# A nanobody against PTS glucose transporter subunit IIA

The target is subunit IIA of the PTS glucose transporter, a phosphate relay protein in bacterial sugar uptake. The site combines a nonpolar patch of methionine, phenylalanine and aliphatic side chains with loops carrying charged and polar groups.

Target sequence: MLPWSRKSKKQAGDLVITTPVNGLAVPLERVPDPAFAERMMGEGVAIEPAEGKVYAPFDGVVAQLIKSKHAVILEHESGAQLLIHVGVDTVSLKGEGFTPRVETGDRVKAGQLLMEFDIARIVEAGLPVITPLIVPAGIDAVLEVHAHEGEAAVGIDPVLTIKLA

Starting nanobody: QVQLVETGGGLVQPGGSLRLSCTASGFTDGFDFMNWVRQAPGKGLEWLSSINLLVGSKLYADSVKGRFTISRDNAKNTLYLQMNSLQPDDTAVYFCAKEEYVNREYHTPYWGQGTQVTVSS

Residues are numbered sequentially along each chain, without an antibody scheme. All structures and binding changes here are computed predictions, not laboratory observations. Each design modifies the running best, initially the starting nanobody.

## The methionine pair and flanking loops

The binder's F33, in CDR1, grazes target M40, while its N52, in CDR2, rests against target M41. What does F33Y/N52R do? Predicted binding is sharply reduced, and no reliable pose emerges. A long, charged arginine may fit poorly against methionine, though this design alone cannot separate the substitutions.

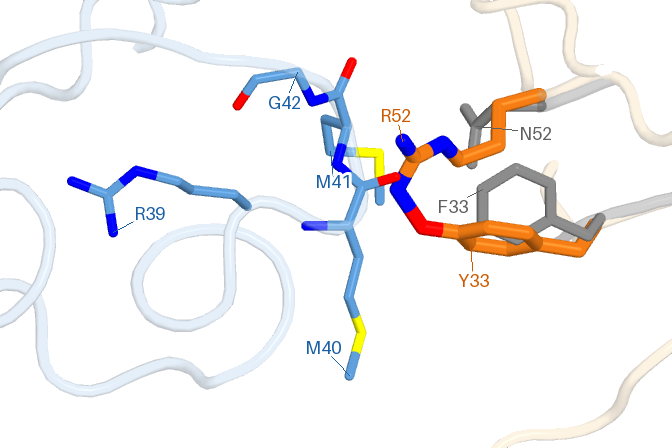
F33Y/N52R laid onto the earlier pose near target M40 and M41, with old side chains gray, new ones orange and target residues blue. These views use one predicted model apiece and draw its polar contacts as dashes; the text counts only contacts that most of the models share.

Further along CDR2, S57 touches target P136 and A137, and K58 forms a backbone-to-backbone hydrogen bond with A137. How does S57R/K58S fare? It underperforms badly in silico, leaving the binder's placement uncertain. Serine could in principle keep the backbone bond, so crowding by arginine is a plausible, unproven cause.

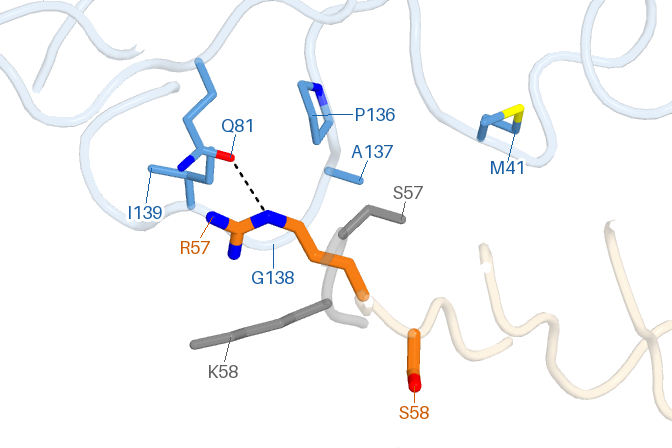
S57R/K58S beside target M41, P136 and A137.

In CDR3, R104 forms salt bridges with target D33 and D89, hydrogen-bonds to the P32 backbone and lies against D33 and P34. What if both it and S57, beside target P136 and A137, become aromatic through S57F/R104W? The result is a large drop in predicted binding, with no dependable pose. Tryptophan cannot form salt bridges, and phenylalanine may be too bulky for the serine's place.

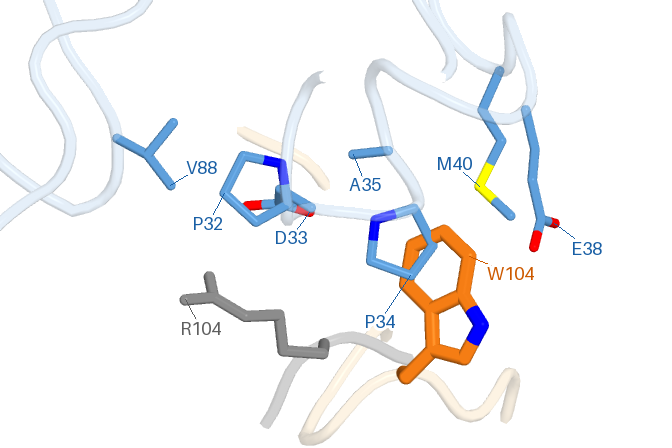
R104W laid onto the earlier pose near target P32, D33 and P34.

## The nonpolar patch

The binder's V55 sits against target M41, L83 and P136, and its F33 only brushes M40. What comes of F33Y/V55I? Predicted binding is essentially unchanged, so the start remains the running best. Y33 hydrogen-bonds to the target's M40 backbone and I55 additionally reaches target I73, but binder S57 loses touch with P136 and A137, so gains and losses may cancel. Tolerance of tyrosine here also points to N52R as the likelier problem in F33Y/N52R.

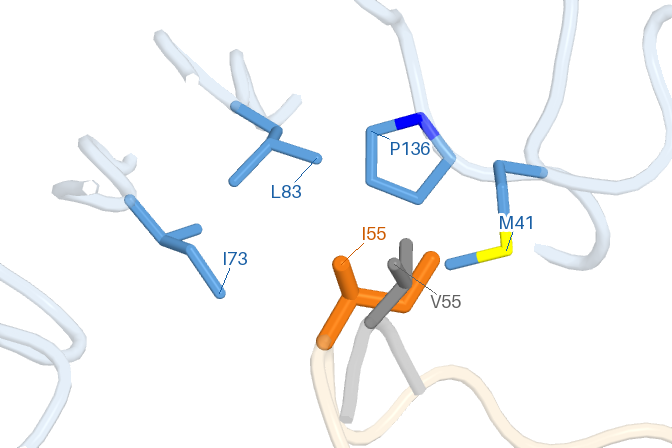
V55I among target M41, I73, L83 and P136.

L54, in CDR2, leans on target I66. What happens with its isomer, in L54I? The design underperforms in silico and cannot be placed with confidence. Isoleucine is similarly nonpolar but branches closer to the backbone, which suggests that shape matters here.

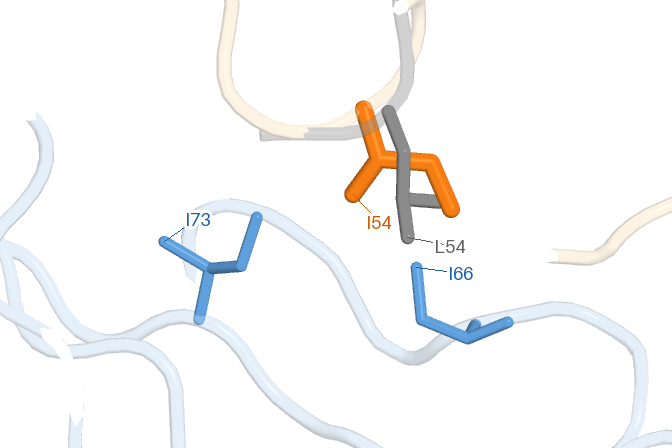
L54I beside target I66 and I73.

The ring of F31, in CDR1, meets target A35, F36 and M41. What follows from F31G? Predicted binding falls steeply, and no convincing complex forms in the model. Removing the side chain probably leaves a nonpolar gap, and glycine may also loosen the loop.

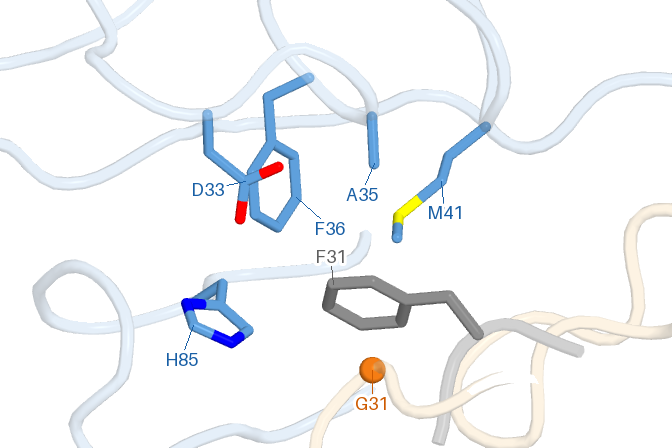
F31G facing target A35, F36 and M41.

What about F31W/V55T, which enlarges that ring beside target F36 and puts a hydroxyl where valine meets target M41, L83 and P136? This pair underperforms by a wide margin in silico, without a trustworthy pose. Tryptophan may be too large, threonine too polar, or both.

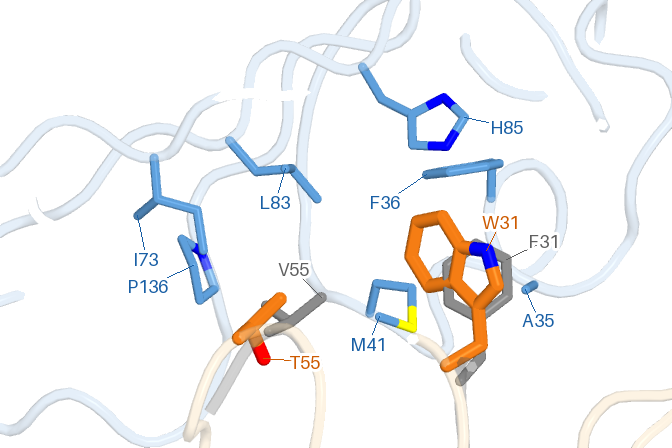
F31W/V55T with target F36, M41, L83 and P136.

## The charged loops

The binder's R104 pairs with target D33 and D89, while its CDR3 neighbor Y106 covers target M40. Where does R104F/Y106S lead? Predicted binding is greatly reduced, and the pose is unresolved. Both designs that remove R104 fare poorly, consistent with a need for its charge, but each carries another substitution that could share the blame.

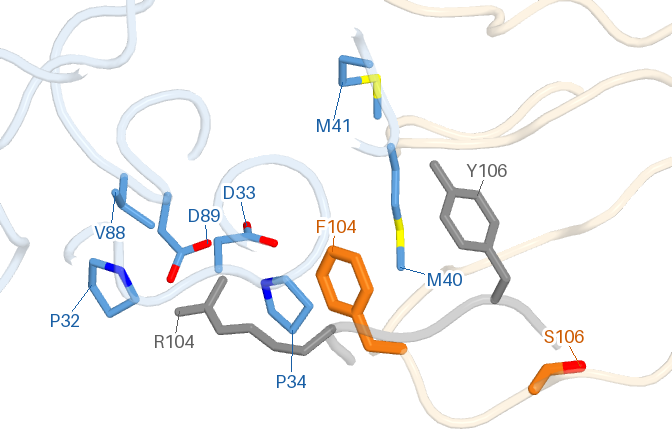
R104F/Y106S laid onto the earlier pose near target D33, M40 and D89.

D29, in CDR1, lies against target K67. How does D29Y compare? It underperforms in silico, with no secure placement to inspect. Trading a negative charge for a bulky ring may be unfavorable beside a lysine.

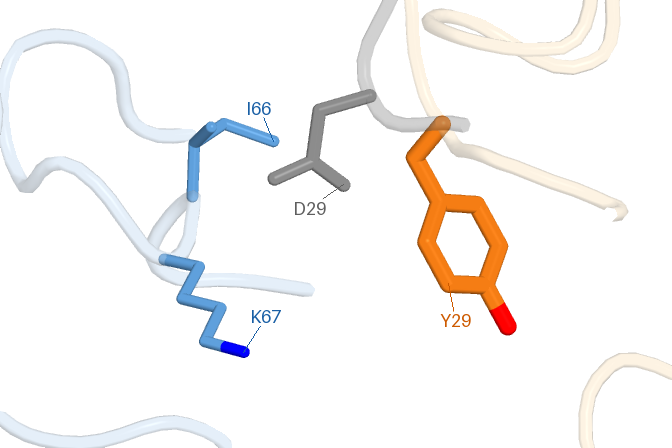
D29Y next to target I66 and K67.

Y101, in CDR3, touches target D33 and A35, hydrogen-bonding to D33 and the A35 backbone. What is the effect of Y101W? Predicted binding drops heavily, and the model settles on no clear pose. Tryptophan is wider and lacks the hydroxyl, so it probably cannot reproduce tyrosine's hydrogen bonds.

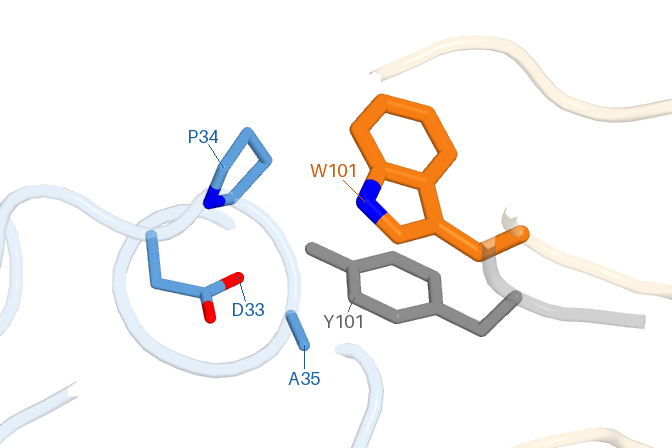
Y101W laid onto the earlier pose near target D33, P34 and A35.

Back beside target K67, what if the binder's aspartate grows by one carbon, in D29E? This design outperforms the start in silico and becomes the running best. E29 touches target I66 as well as K67, and hydrogen-bonds to the K67 and S68 backbones and the S68 side chain. Elsewhere, binder F33 settles against target M40, and binder S57 against M41. The extra length likely brings the carboxylate within reach of the loop's donors.

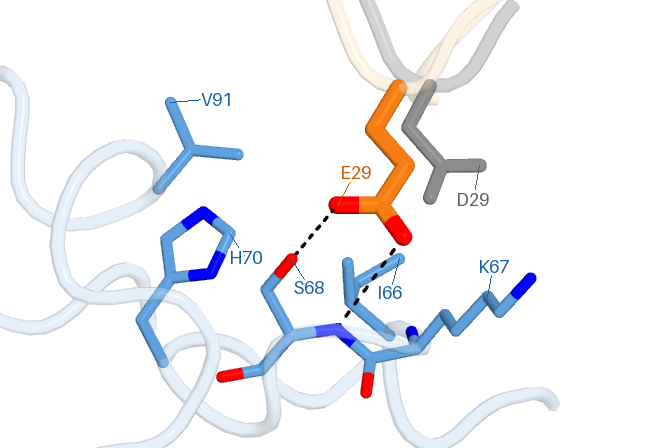
D29E with target I66, K67 and S68.

## Around CDR1

With E29 carried forward, how does F31I behave where the binder's ring meets target A35, F36 and M41? Predicted binding is reduced. Isoleucine keeps A35 and M41 but loses F36, suggesting that contact between the aromatic rings contributes something a smaller nonpolar group cannot.

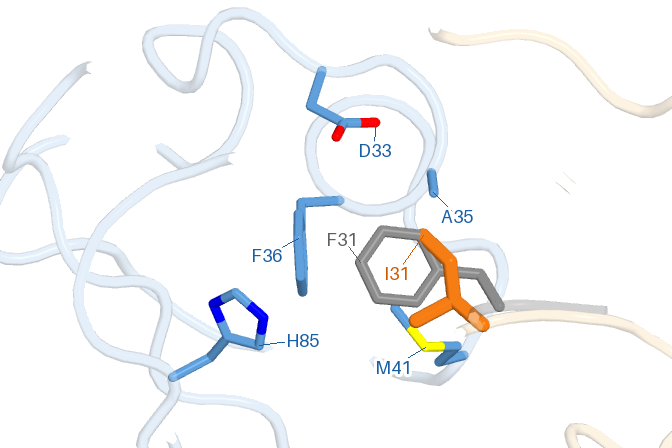
F31I facing target A35, F36 and M41.

The binder's E29 touches target I66 and hydrogen-bonds to K67 and S68. What does a different hydrogen-bonding residue do, in E29S? It underperforms the running best in silico. Serine only skims I66, and binder F33 and S57 lose their hold on target M40 and M41, respectively. Taken with aspartate and tyrosine, this suggests that the position favors both reach and a carboxylate.

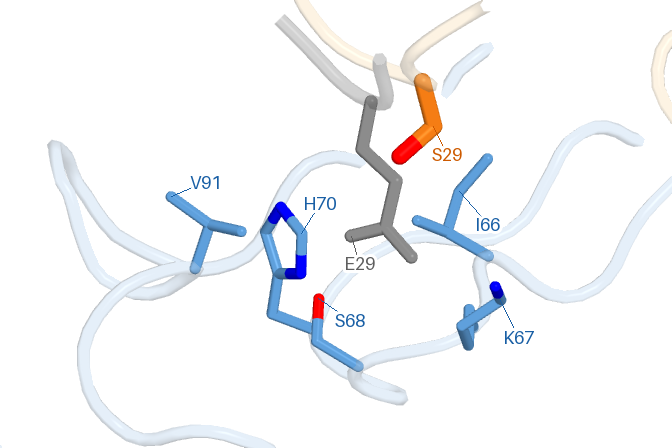
E29S beside target I66, K67 and S68.

F31H/K58R changes the binder's ring against target A35, F36 and M41, along with the residue whose backbone bonds to target A137. What is the result? The loss in predicted binding is large, and no firm pose is found. Since arginine preserves charge and backbone, the more polar histidine is the likelier cause, though it is not tested alone.

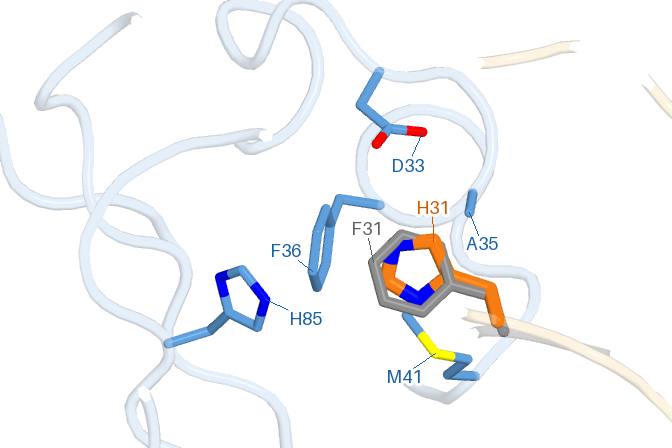
F31H near target A35, F36 and M41.

The binder's F33 now rests on target M40, and its N52 on target M41. How does F33W/N52M turn out? Predicted binding is improved, and both substitutions join the running best. W33 and M52 keep the same partners, while binder V55 loses target M41 and binder S57 loses target P136. The contacts alone do not explain the gain. Larger nonpolar side chains may cover the methionines better, but neither substitution can be credited separately.

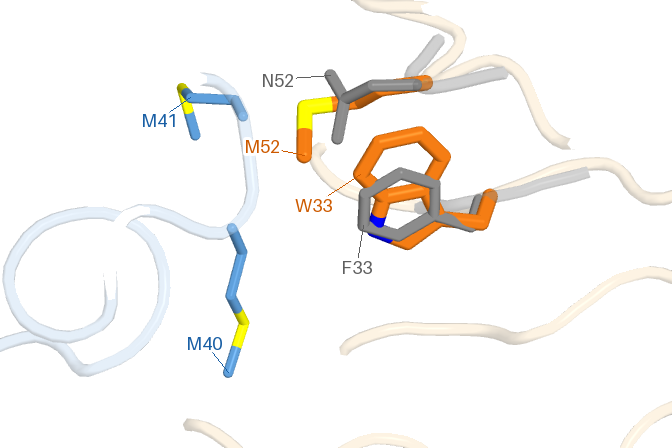
F33W/N52M against target M40 and M41.

## The CDR3 and CDR2 surfaces

In CDR3, E99 has no lasting contact with the target, and Y106 lies on target M40. What does E99T/Y106M bring? It outperforms the running best in silico and takes its place. T99 still has no regular partner, and M106 keeps M40. Binder Y101 now also touches M40, and the hydrogen bond from binder E29 to target S68 shows up again. Flexible methionine might fit more closely, or threonine might alter the loop indirectly; their effects are not separated.

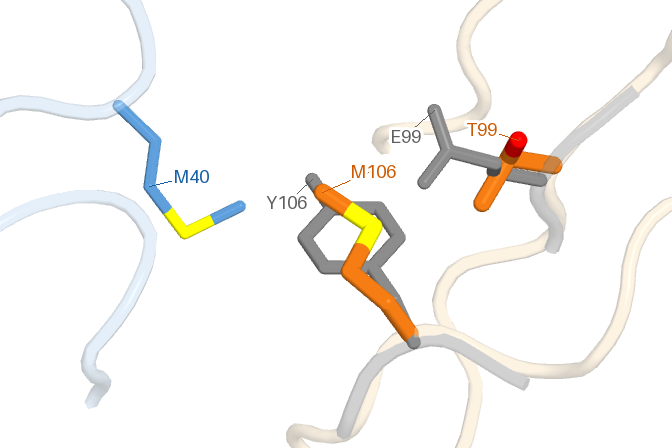
E99T/Y106M shown with target M40.

In this running best, the binder's V55 contacts target P136. What happens with V55K? Predicted binding is severely reduced, and the binder has no well-defined position. Lysine probably pays a high price for bringing a long, charged side chain into nonpolar surroundings that accommodate valine or isoleucine.

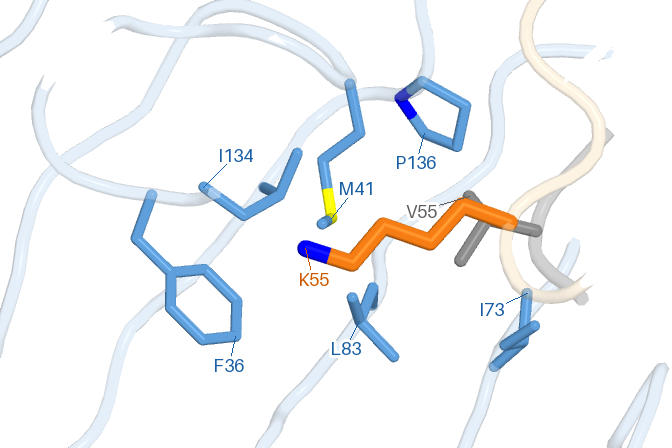
V55K laid onto the earlier pose among target M41, I73, L83 and P136.

The binder's Y101 hydrogen-bonds to target D33 and the A35 backbone while touching A35 and M40. How does Y101D fare? It underperforms greatly in silico. The binder adopts a different pose, in which D101 hydrogen-bonds to target H70 and H85 and touches V91. A short acid probably cannot replace the ring and may be repelled by D33. New hydrogen bonds in a shifted pose need not signal a better design.

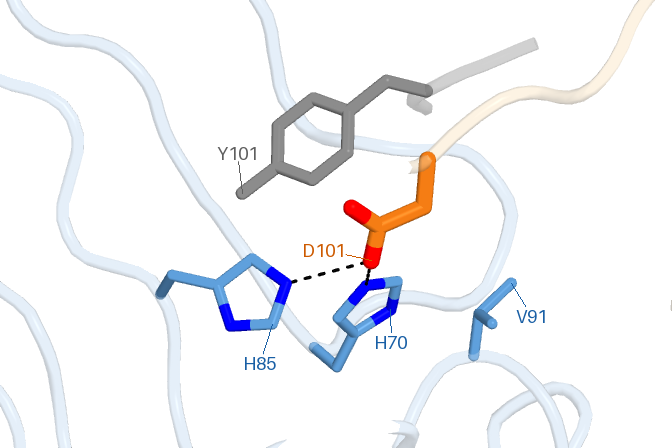
Y101D near target H70, H85 and V91, with the old binder laid onto the new pose.

## The whole interface

The best design overall carries D29E/F33W/N52M/E99T/Y106M, and its predicted binding is greatly improved over the start, with a confidently modelled interface.

Its sequence: QVQLVETGGGLVQPGGSLRLSCTASGFTEGFDWMNWVRQAPGKGLEWLSSIMLLVGSKLYADSVKGRFTISRDNAKNTLYLQMNSLQPDDTAVYFCAKTEYVNREMHTPYWGQGTQVTVSS

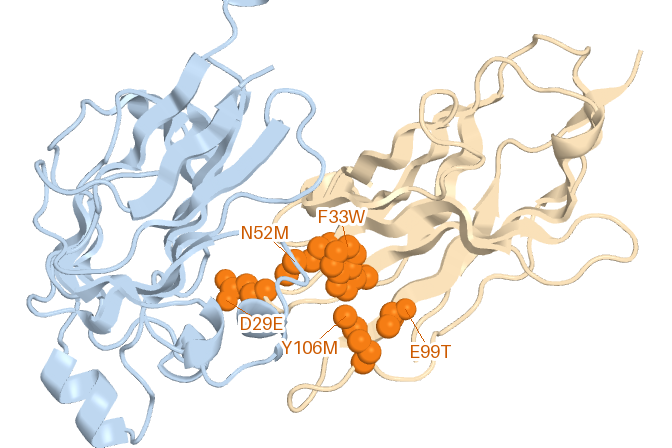
The final complex, with the target pale blue, the binder pale orange and side chains that differ from the start as orange spheres.

What, then, does this target want from a binder? The predictions favor well-fitted nonpolar side chains over its methionine patch: phenylalanine at binder position 31 against target A35, F36 and M41, with W33, M52 and M106 around M40 and M41. Those last three, like T99, are supported only as members of pairs. Leucine at binder position 54 suits target I66, and a compact aliphatic residue at 55 suits P136.

At the loops, the predictions favor polar groups with suitable reach: glutamate at binder position 29 for target K67 and S68, tyrosine at 101 for D33 and A35, and probably arginine at 104 for D33 and D89. The binder's small S57 and the backbone bond from its K58 to target A137 also appear worth keeping.

The predictions argue against placing charge on the nonpolar patch, changing the rings at binder positions 31 and 101, and shortening the glutamate at 29. Even a substitution as conservative as L54I can reduce predicted binding, so similar chemistry is no guarantee of a similar fit.